# Mutating a minibinder against a Bacillaceae acetyltransferase

Target, an acetyltransferase from Bacillaceae: METTRTILRPYTQEDEDFLFHMVKEPEMVRYIGDGKPKDRDGTRRFLQWIMRAYAEDERNGLMIILHKDSGQRIGHAGLVPQVVEGQQEMEVGYWIWKEYWRKGYATEIAESLVRRGRARGISRLIALIHHENLPSISVAEKIGMVYEKEVVVNNKKVCLYALKTRD

Starting minibinder: MITQFFQMESFLRNPKNRKLFDRIVRRIEEKGFRLSIYDDLLVFQILYRNKGSEEELFQKALEALREIYQ

Co-folded model of the target and the binder:
Amino acid sequence: METTRTILRPYTQEDEDFLFHMVKEPEMVRYIGDGKPKDRDGTRRFLQWIMRAYAEDERNGLMIILHKDSGQRIGHAGLVPQVVEGQQEMEVGYWIWKEYWRKGYATEIAESLVRRGRARGISRLIALIHHENLPSISVAEKIGMVYEKEVVVNNKKVCLYALKTRD
Amino acid sequence: MITQFFQMESFLRNPKNRKLFDRIVRRIEEKGFRLSIYDDLLVFQILYRNKGSEEELFQKALEALREIYQ
């Protein structure tokens, strides 16, 4: 998958260190899961989970974001399987290094993922966003998602934003 | 963005929870299911949100999966 400034490629086993350095950062994981950094074992299991998504459907899961000009890995993004209130959902998910924040990368990538989801025939895309995560709410709104409701996912209250990909 | 895997990984680090999860998944597979990522997440959520015996939790998980795949 390609955007104006980035290329997305699948994770491989050689990307484990990159993933570890991302998920060990408290600020990067603040609004994710239990909000706590992951150790090496947690990182390895997360990588296995990401790659399992590819094995089930090669179009699913988080991919490495490469900056076109530098070739540097700047984050990851993808269409991520989720279960919300017992229902299967597809989430637009992304993580971008803080050096690349507020430069339009999140919106650029999320818009491309919406187009990819629409092209796949996925009728609905979501984002599960903590109410204090205003930057993520802004991105969700910019890509055409609409606030639906507050939901509880694993004892955490989050805002459910959604987009219908059909008229 | 919420990654449900992080919560599931933390829960399954407890050996008692891991054994319970693995036994329930095995029993569901014996019923003829092949569990996807969605199904593993659903089973985790049922174990995480509910109290009960292994049999009660298994029946809740099996019922939820049958409702999805009917």

All structures and binding effects here are model predictions, not experimental findings.

## S10T/R13I

In the binder's first helix, S10 hydrogen-bonded to target D34 and K38, while R13 formed a salt bridge with target D39 and sat near the like-charged R45. With S10T/R13I, predicted affinity was lost. T10 and I13 only grazed the target, and binder F6 and E9 lost their bonds to K38. Stripping polar contacts from this charged patch probably cost more than any relief from repulsion.

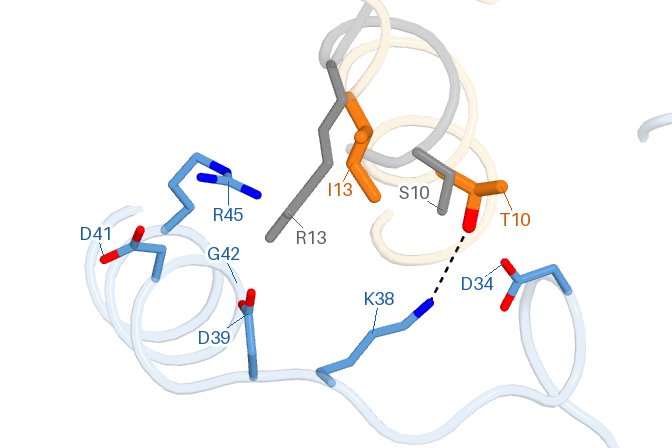
S10T and R13I near target D34, K38, D39 and R45, with old side chains gray, new ones orange and target residues blue. Only one of the repeated predictions is pictured each time, with dashes for its possible hydrogen bonds; the text follows the consensus of the predictions, so the two can differ.

## M8W/Y38T

Binder M8 rested on target W49. Y38, in the binder's third helix, covered target strand residues P81 to V83, Q88 and E89, and hydrogen-bonded to E89's backbone. The mutant was predicted to bind more loosely than the starting design. W8 still met W49, but T38 lost E89 while gaining a bond to Q88. Threonine may be too small to span this surface.

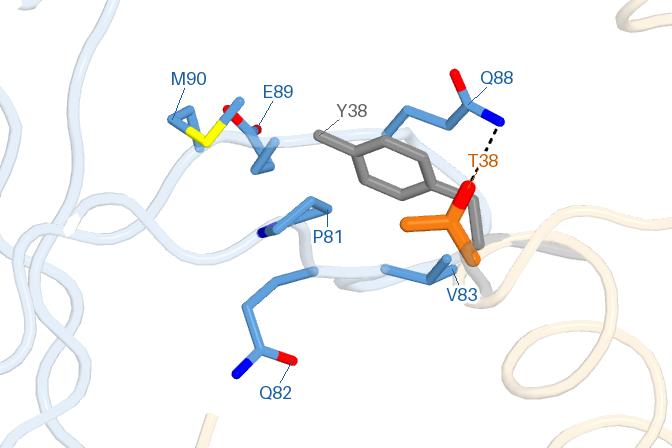
Y38T beside target P81, Q82, V83, Q88 and E89.

## Q4P/Q7M

In the first helix, binder Q4 hydrogen-bonded to target Q82 and the V83 backbone, and Q7 to the side chain and backbone of target N154. With Q4P/Q7M installed, the modelled binder was far inferior, with no reliable pose. Neither new side chain can replace those bonds, and proline may also distort the helix.

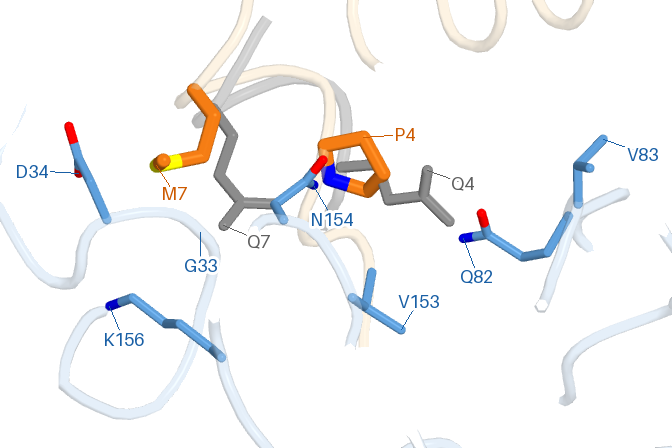
Q4P and Q7M near target Q82, V83, V153 and N154.

## F6V/Q7R

Binder F6 nestled among target V23, I32, K38 and F46, next to Q7 and its bonds to N154. Set against the starting design, F6V/Q7R had far poorer computed binding and could not be placed with confidence. Valine probably underfilled the greasy pocket, and arginine may have been too long for N154.

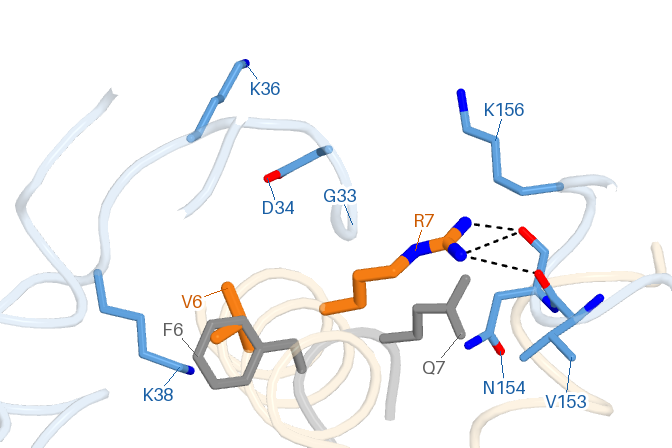
F6V and Q7R near target G33, K38 and N154.

## F5I/Y48G

Binder F5 lay against R45, F46 and W49 on a target helix, and Y48, in the third helix, against target N154. Modelled with the target, this mutant seemed much weaker and had no trustworthy pose. Both mutations removed aromatic surface, and glycine may also have destabilized its helix.

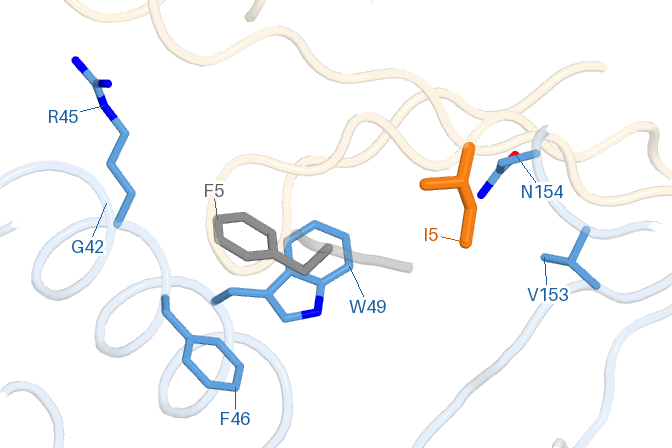
F5I near target R45, F46 and W49, with the mutant laid onto the earlier design's pose.

## I2D/S36T

Near the binder's N terminus, I2 touched target L128 and V158 and bonded to Q82 through its backbone. The backbone of S36, in the loop before the third helix, bonded to target R52. The pair reduced predicted affinity. D2 moved against F46, T36 lost the R52 bond, and binder F6 and E9 lost their bonds to K38. The shifted fit, rather than either side chain itself, may have been the problem.

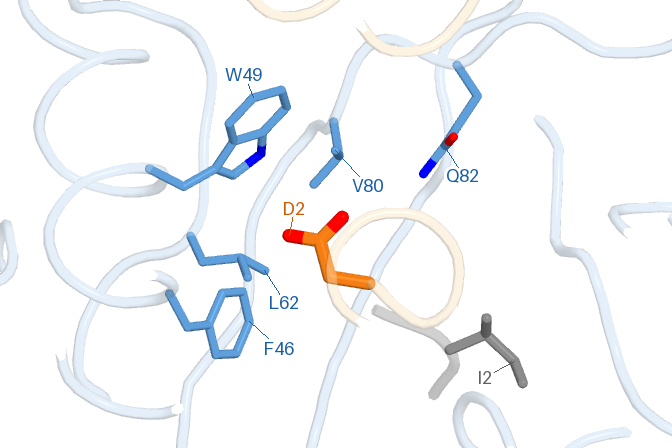
I2D near target F46, W49 and Q82, with the old binder laid onto the new pose.

## E9I/Y38W

Binder E9 formed salt bridges with target K38 and R45, and Y38 covered the strands around P81. The prediction for E9I/Y38W was looser binding. I9 packed against R45, F46 and W49, and W38 reached M90 while keeping the E89 backbone bond. The new packing apparently did not repay the lost charge pairing, though tryptophan's bulk could also have hurt.

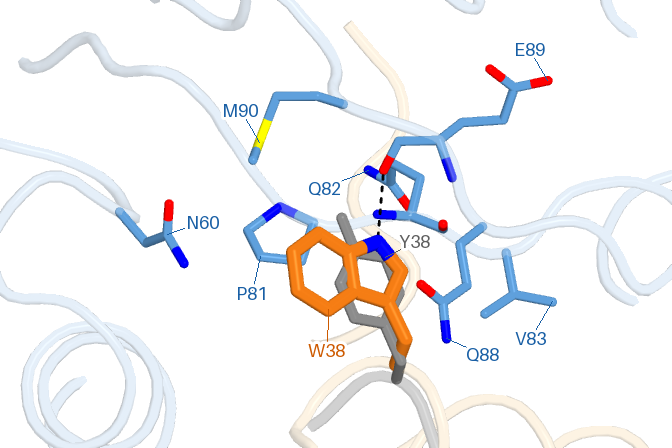
Y38W among target P81, Q82, V83, E89 and M90.

## M8R/Y48F

Binder M8 leaned on target W49, and Y48 on target N154. With M8R/Y48F in place, the binder was predicted to be superior, and it became the current lead. R8 stayed on W49, and F48 touched both N154 and N155. Arginine can lie favorably against an aromatic ring, and phenylalanine may fit that loop more closely. The contacts explain the gain only partly, since R8 sat near the like-charged R52 and bonds to Q82 and K38 disappeared.

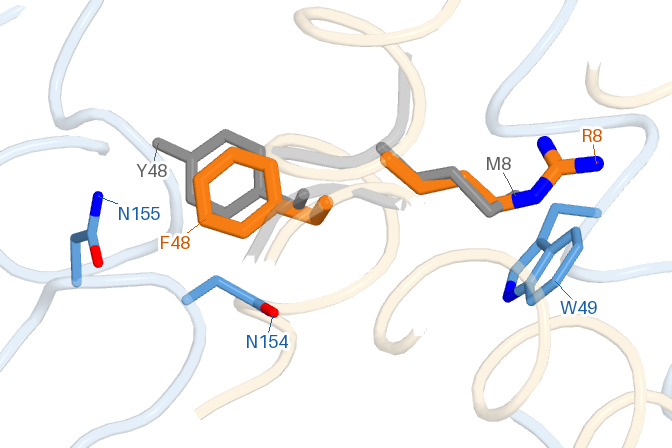
M8R and Y48F with target W49, N154 and N155.

## M1Q/F48Y

Binder M1 lay on target strand residues E91, G93 and Y94, and F48 on N154 and N155. Compared with the current lead, the mutant's predicted binding was far inferior. Q1 moved to V80, the restored tyrosine only brushed N155, and binder Q4 and Q7 lost contacts with V153. Either added polar group could have unsettled the pose.

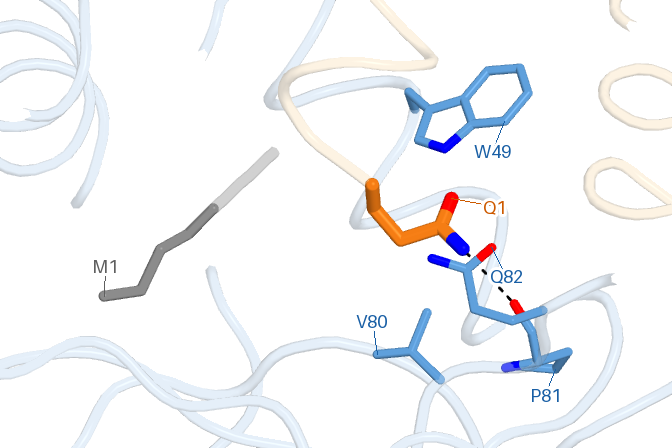
M1Q near target V80, P81 and Q82, with the old binder laid onto the new pose.

## I2D/F6W

In the current lead, I2 only skimmed target Q82 and E91, while F6 occupied the pocket of V23, I32, K38 and F46. In the model, I2D/F6W emerged as a stronger binder and took over as the current lead. D2 packed against F46 and hydrogen-bonded to W49 and Q82, while W6 kept the pocket and reached G42. Fuller packing and new bonds plausibly helped, but neither mutation was isolated. I2D had earlier appeared in a losing mutant, so its value may depend on context.

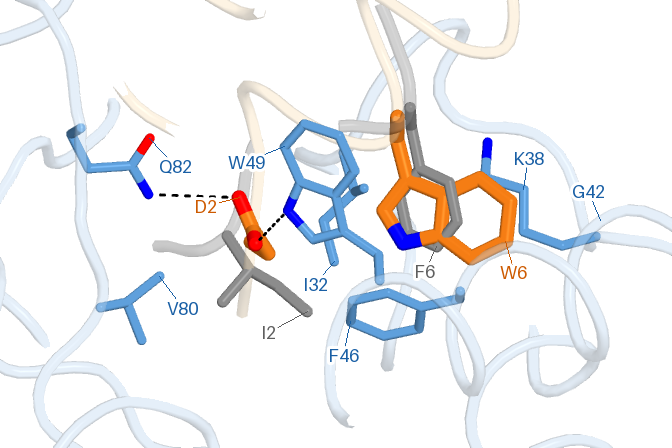
I2D and F6W among target I32, K38, G42, F46, W49 and Q82.

## T3L/S36T

Binder T3 made only glancing contact with target Y31 and I32, and S36 held R52 through its backbone. Predicted affinity was neither gained nor lost, so the lead stayed. L3 brushed more of the target without packing firmly, and T36 kept the backbone bond. Neither side chain seemed to carry much of the interface.

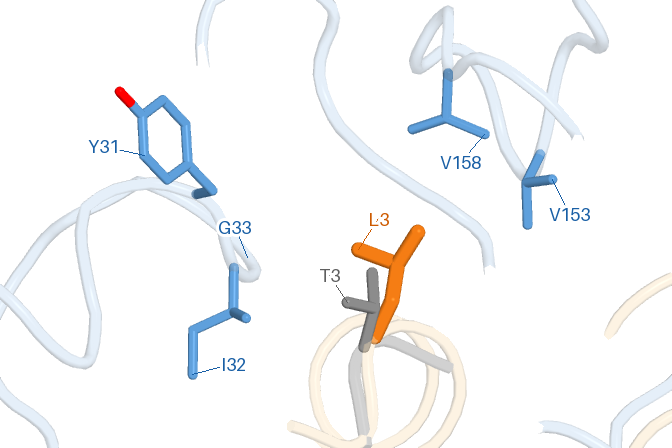
T3L near target Y31, I32, G33 and V158.

## Q4N/L41Q

Binder Q4 packed against target Q82 and V153 and bonded to the V83 backbone. L41, in the third helix, sat against target W49, Q82 and V83. This mutant was predicted to be far looser than the current lead. N4 lost V153, and binder D2 lost F46 and Q82. Q41 gained backbone bonds to P81 and V83, but these may not have offset burying an amide on a largely greasy surface.

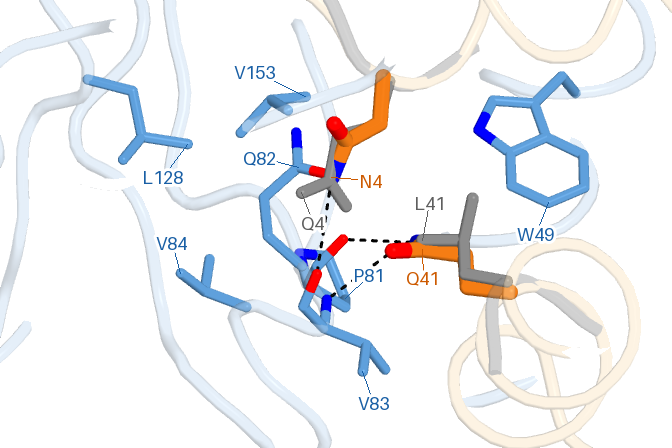
Q4N and L41Q near target W49, P81, Q82, V83 and V153.

## Q7F/E9D

Binder Q7 hydrogen-bonded to target N154 and the V153 backbone, and E9 paired with target R45. Carrying Q7F/E9D, the binder was far inferior in prediction and lacked a dependable pose. Aspartate keeps the charge, whereas phenylalanine cannot make glutamine's bonds, so Q7F was the likelier cause.

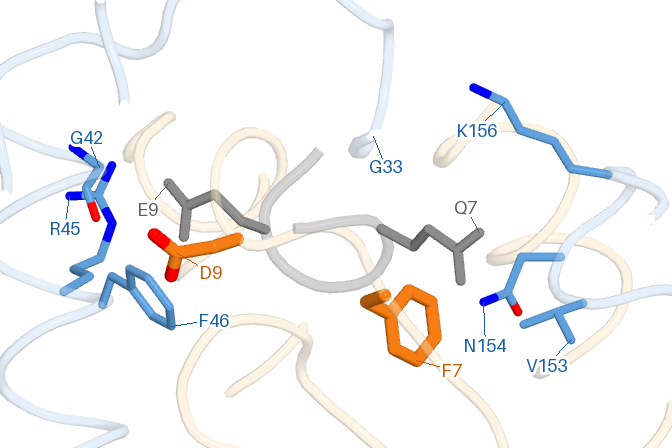
Q7F and E9D near target R45, V153 and N154, with the mutant laid onto the earlier design's pose.

## E9D/S36T

Here the mutations fell on binder E9, partner of target R45, and S36, whose backbone met target R52. Computed binding was indistinguishable from that of the current lead, which was kept. Both bonds survived, although binder R13 lost its salt bridge with D39. The shorter acid appeared adequate, strengthening the case against Q7F.

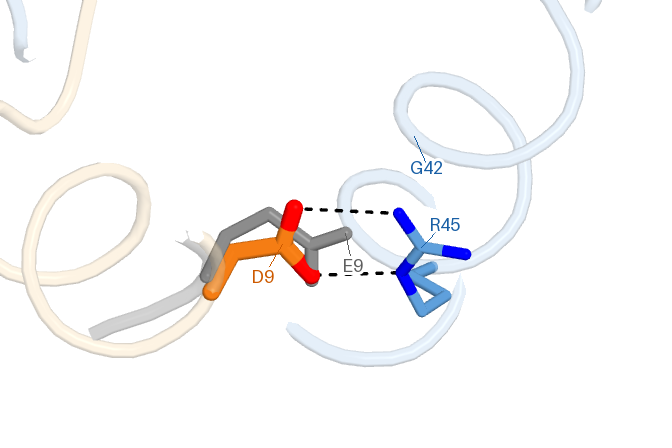
E9D beside target G42 and R45.

## Q7F/L41Q

Binder Q7 bonded to target V153 and N154, and L41 covered target W49, Q82 and V83. The modelled mutant appeared much weaker, with no credible pose. Placing a greasy residue at a polar site and a polar one at a greasy site probably compromised both.

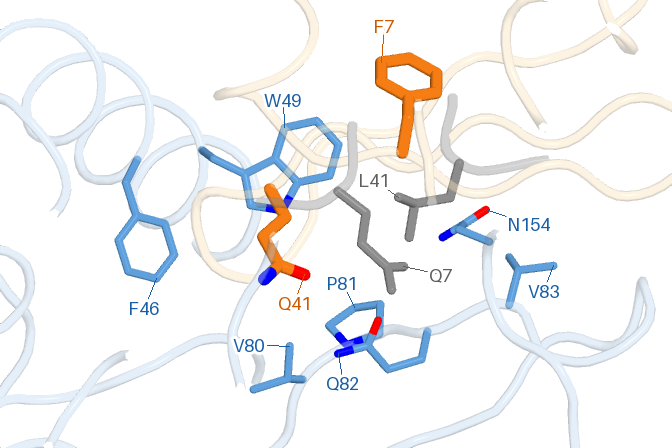
Q7F and L41Q near target W49, V83 and N154, with the mutant laid onto the earlier design's pose.

## Q4N/I37L

Binder Q4 touched target Q82, V83 and V153. I37, starting the third helix, fitted between target P81 and helix residues W49, R52, A53 and E56. Q4N/I37L cost predicted affinity. N4 hydrogen-bonded to Q82 and V83 but again missed V153, and L37 lost P81. Shorter reach or different branching could each explain the drop.

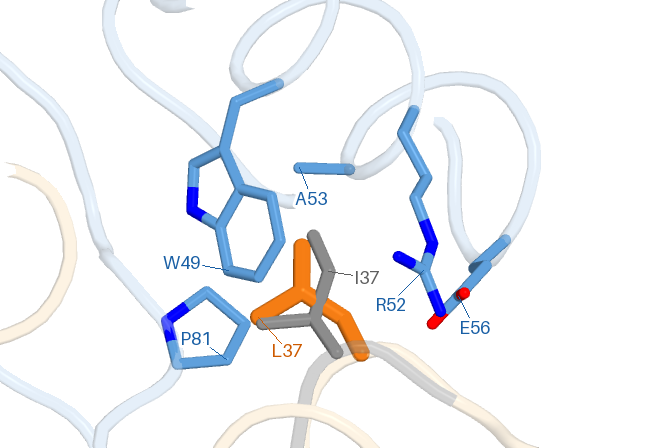
I37L among target W49, R52, A53, E56 and P81.

## I37L/L41Q

Binder I37 and L41 both pressed on target W49, with I37 extending to P81 and L41 to Q82 and V83. Binding was predicted to be far looser than the current lead's. L37 again lost P81, Q41 retained only V83, and binder D2 lost F46 and Q82. Every L41Q mutant fell steeply, while Q4N/I37L fell less, suggesting that L41Q did much of the damage.

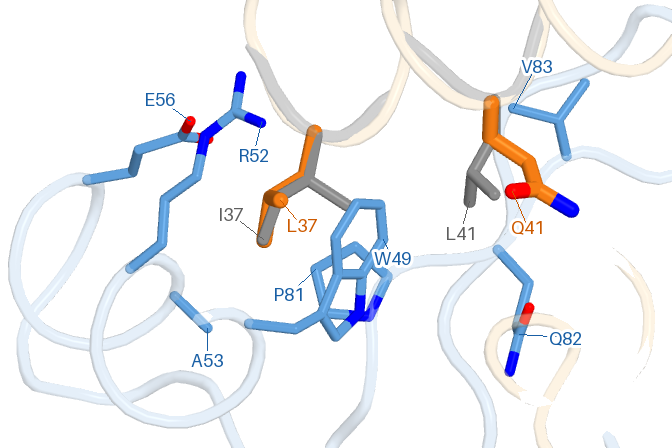
I37L and L41Q near target W49, P81, Q82 and V83.

## The final design

The best design carried I2D/F6W/M8R/Y48F. It had a confidently modelled interface and was predicted to bind far better than the start.

Final sequence: MDTQFWQRESFLRNPKNRKLFDRIVRRIEEKGFRLSIYDDLLVFQILFRNKGSEEELFQKALEALREIYQ

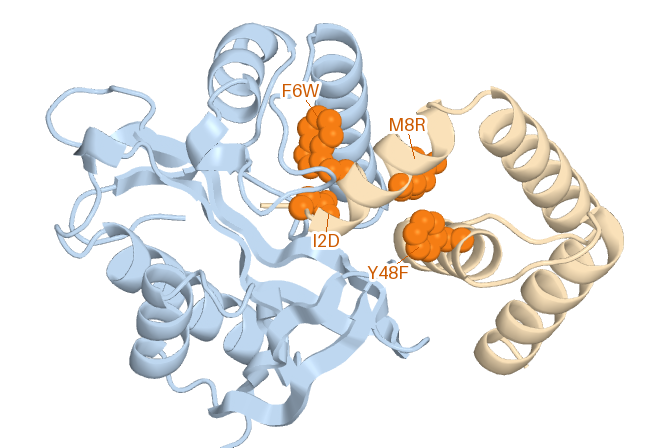
The final complex, with the target pale blue, the binder pale orange and side chains that differ from the start as orange spheres.

## What this target wants

The predictions favor hydrophobic coverage of target F46, W49 and the P81 to V83 strand. On the binder, that means aromatics at 5 and 6, isoleucine at 37, tyrosine at 38 and leucine at 41. Around this core, they favor glutamines at 4 and 7 to reach the target's V83 backbone, V153 and N154, and either acid at 9 to pair with R45.

The models also favor D2 together with W6, and R8 together with F48, though each gain belongs to the pair. Binder positions 3 and 36 looked tolerant in the improved design.

The predictions argue most strongly against replacing Q7 or putting glutamine at 41. They also disfavor shrinking the aromatics, shortening Q4, swapping charged residues at 9 or 13 for greasy ones, and combining M1Q with F48Y. Because mutations always came in pairs, each single-position preference remains an inference.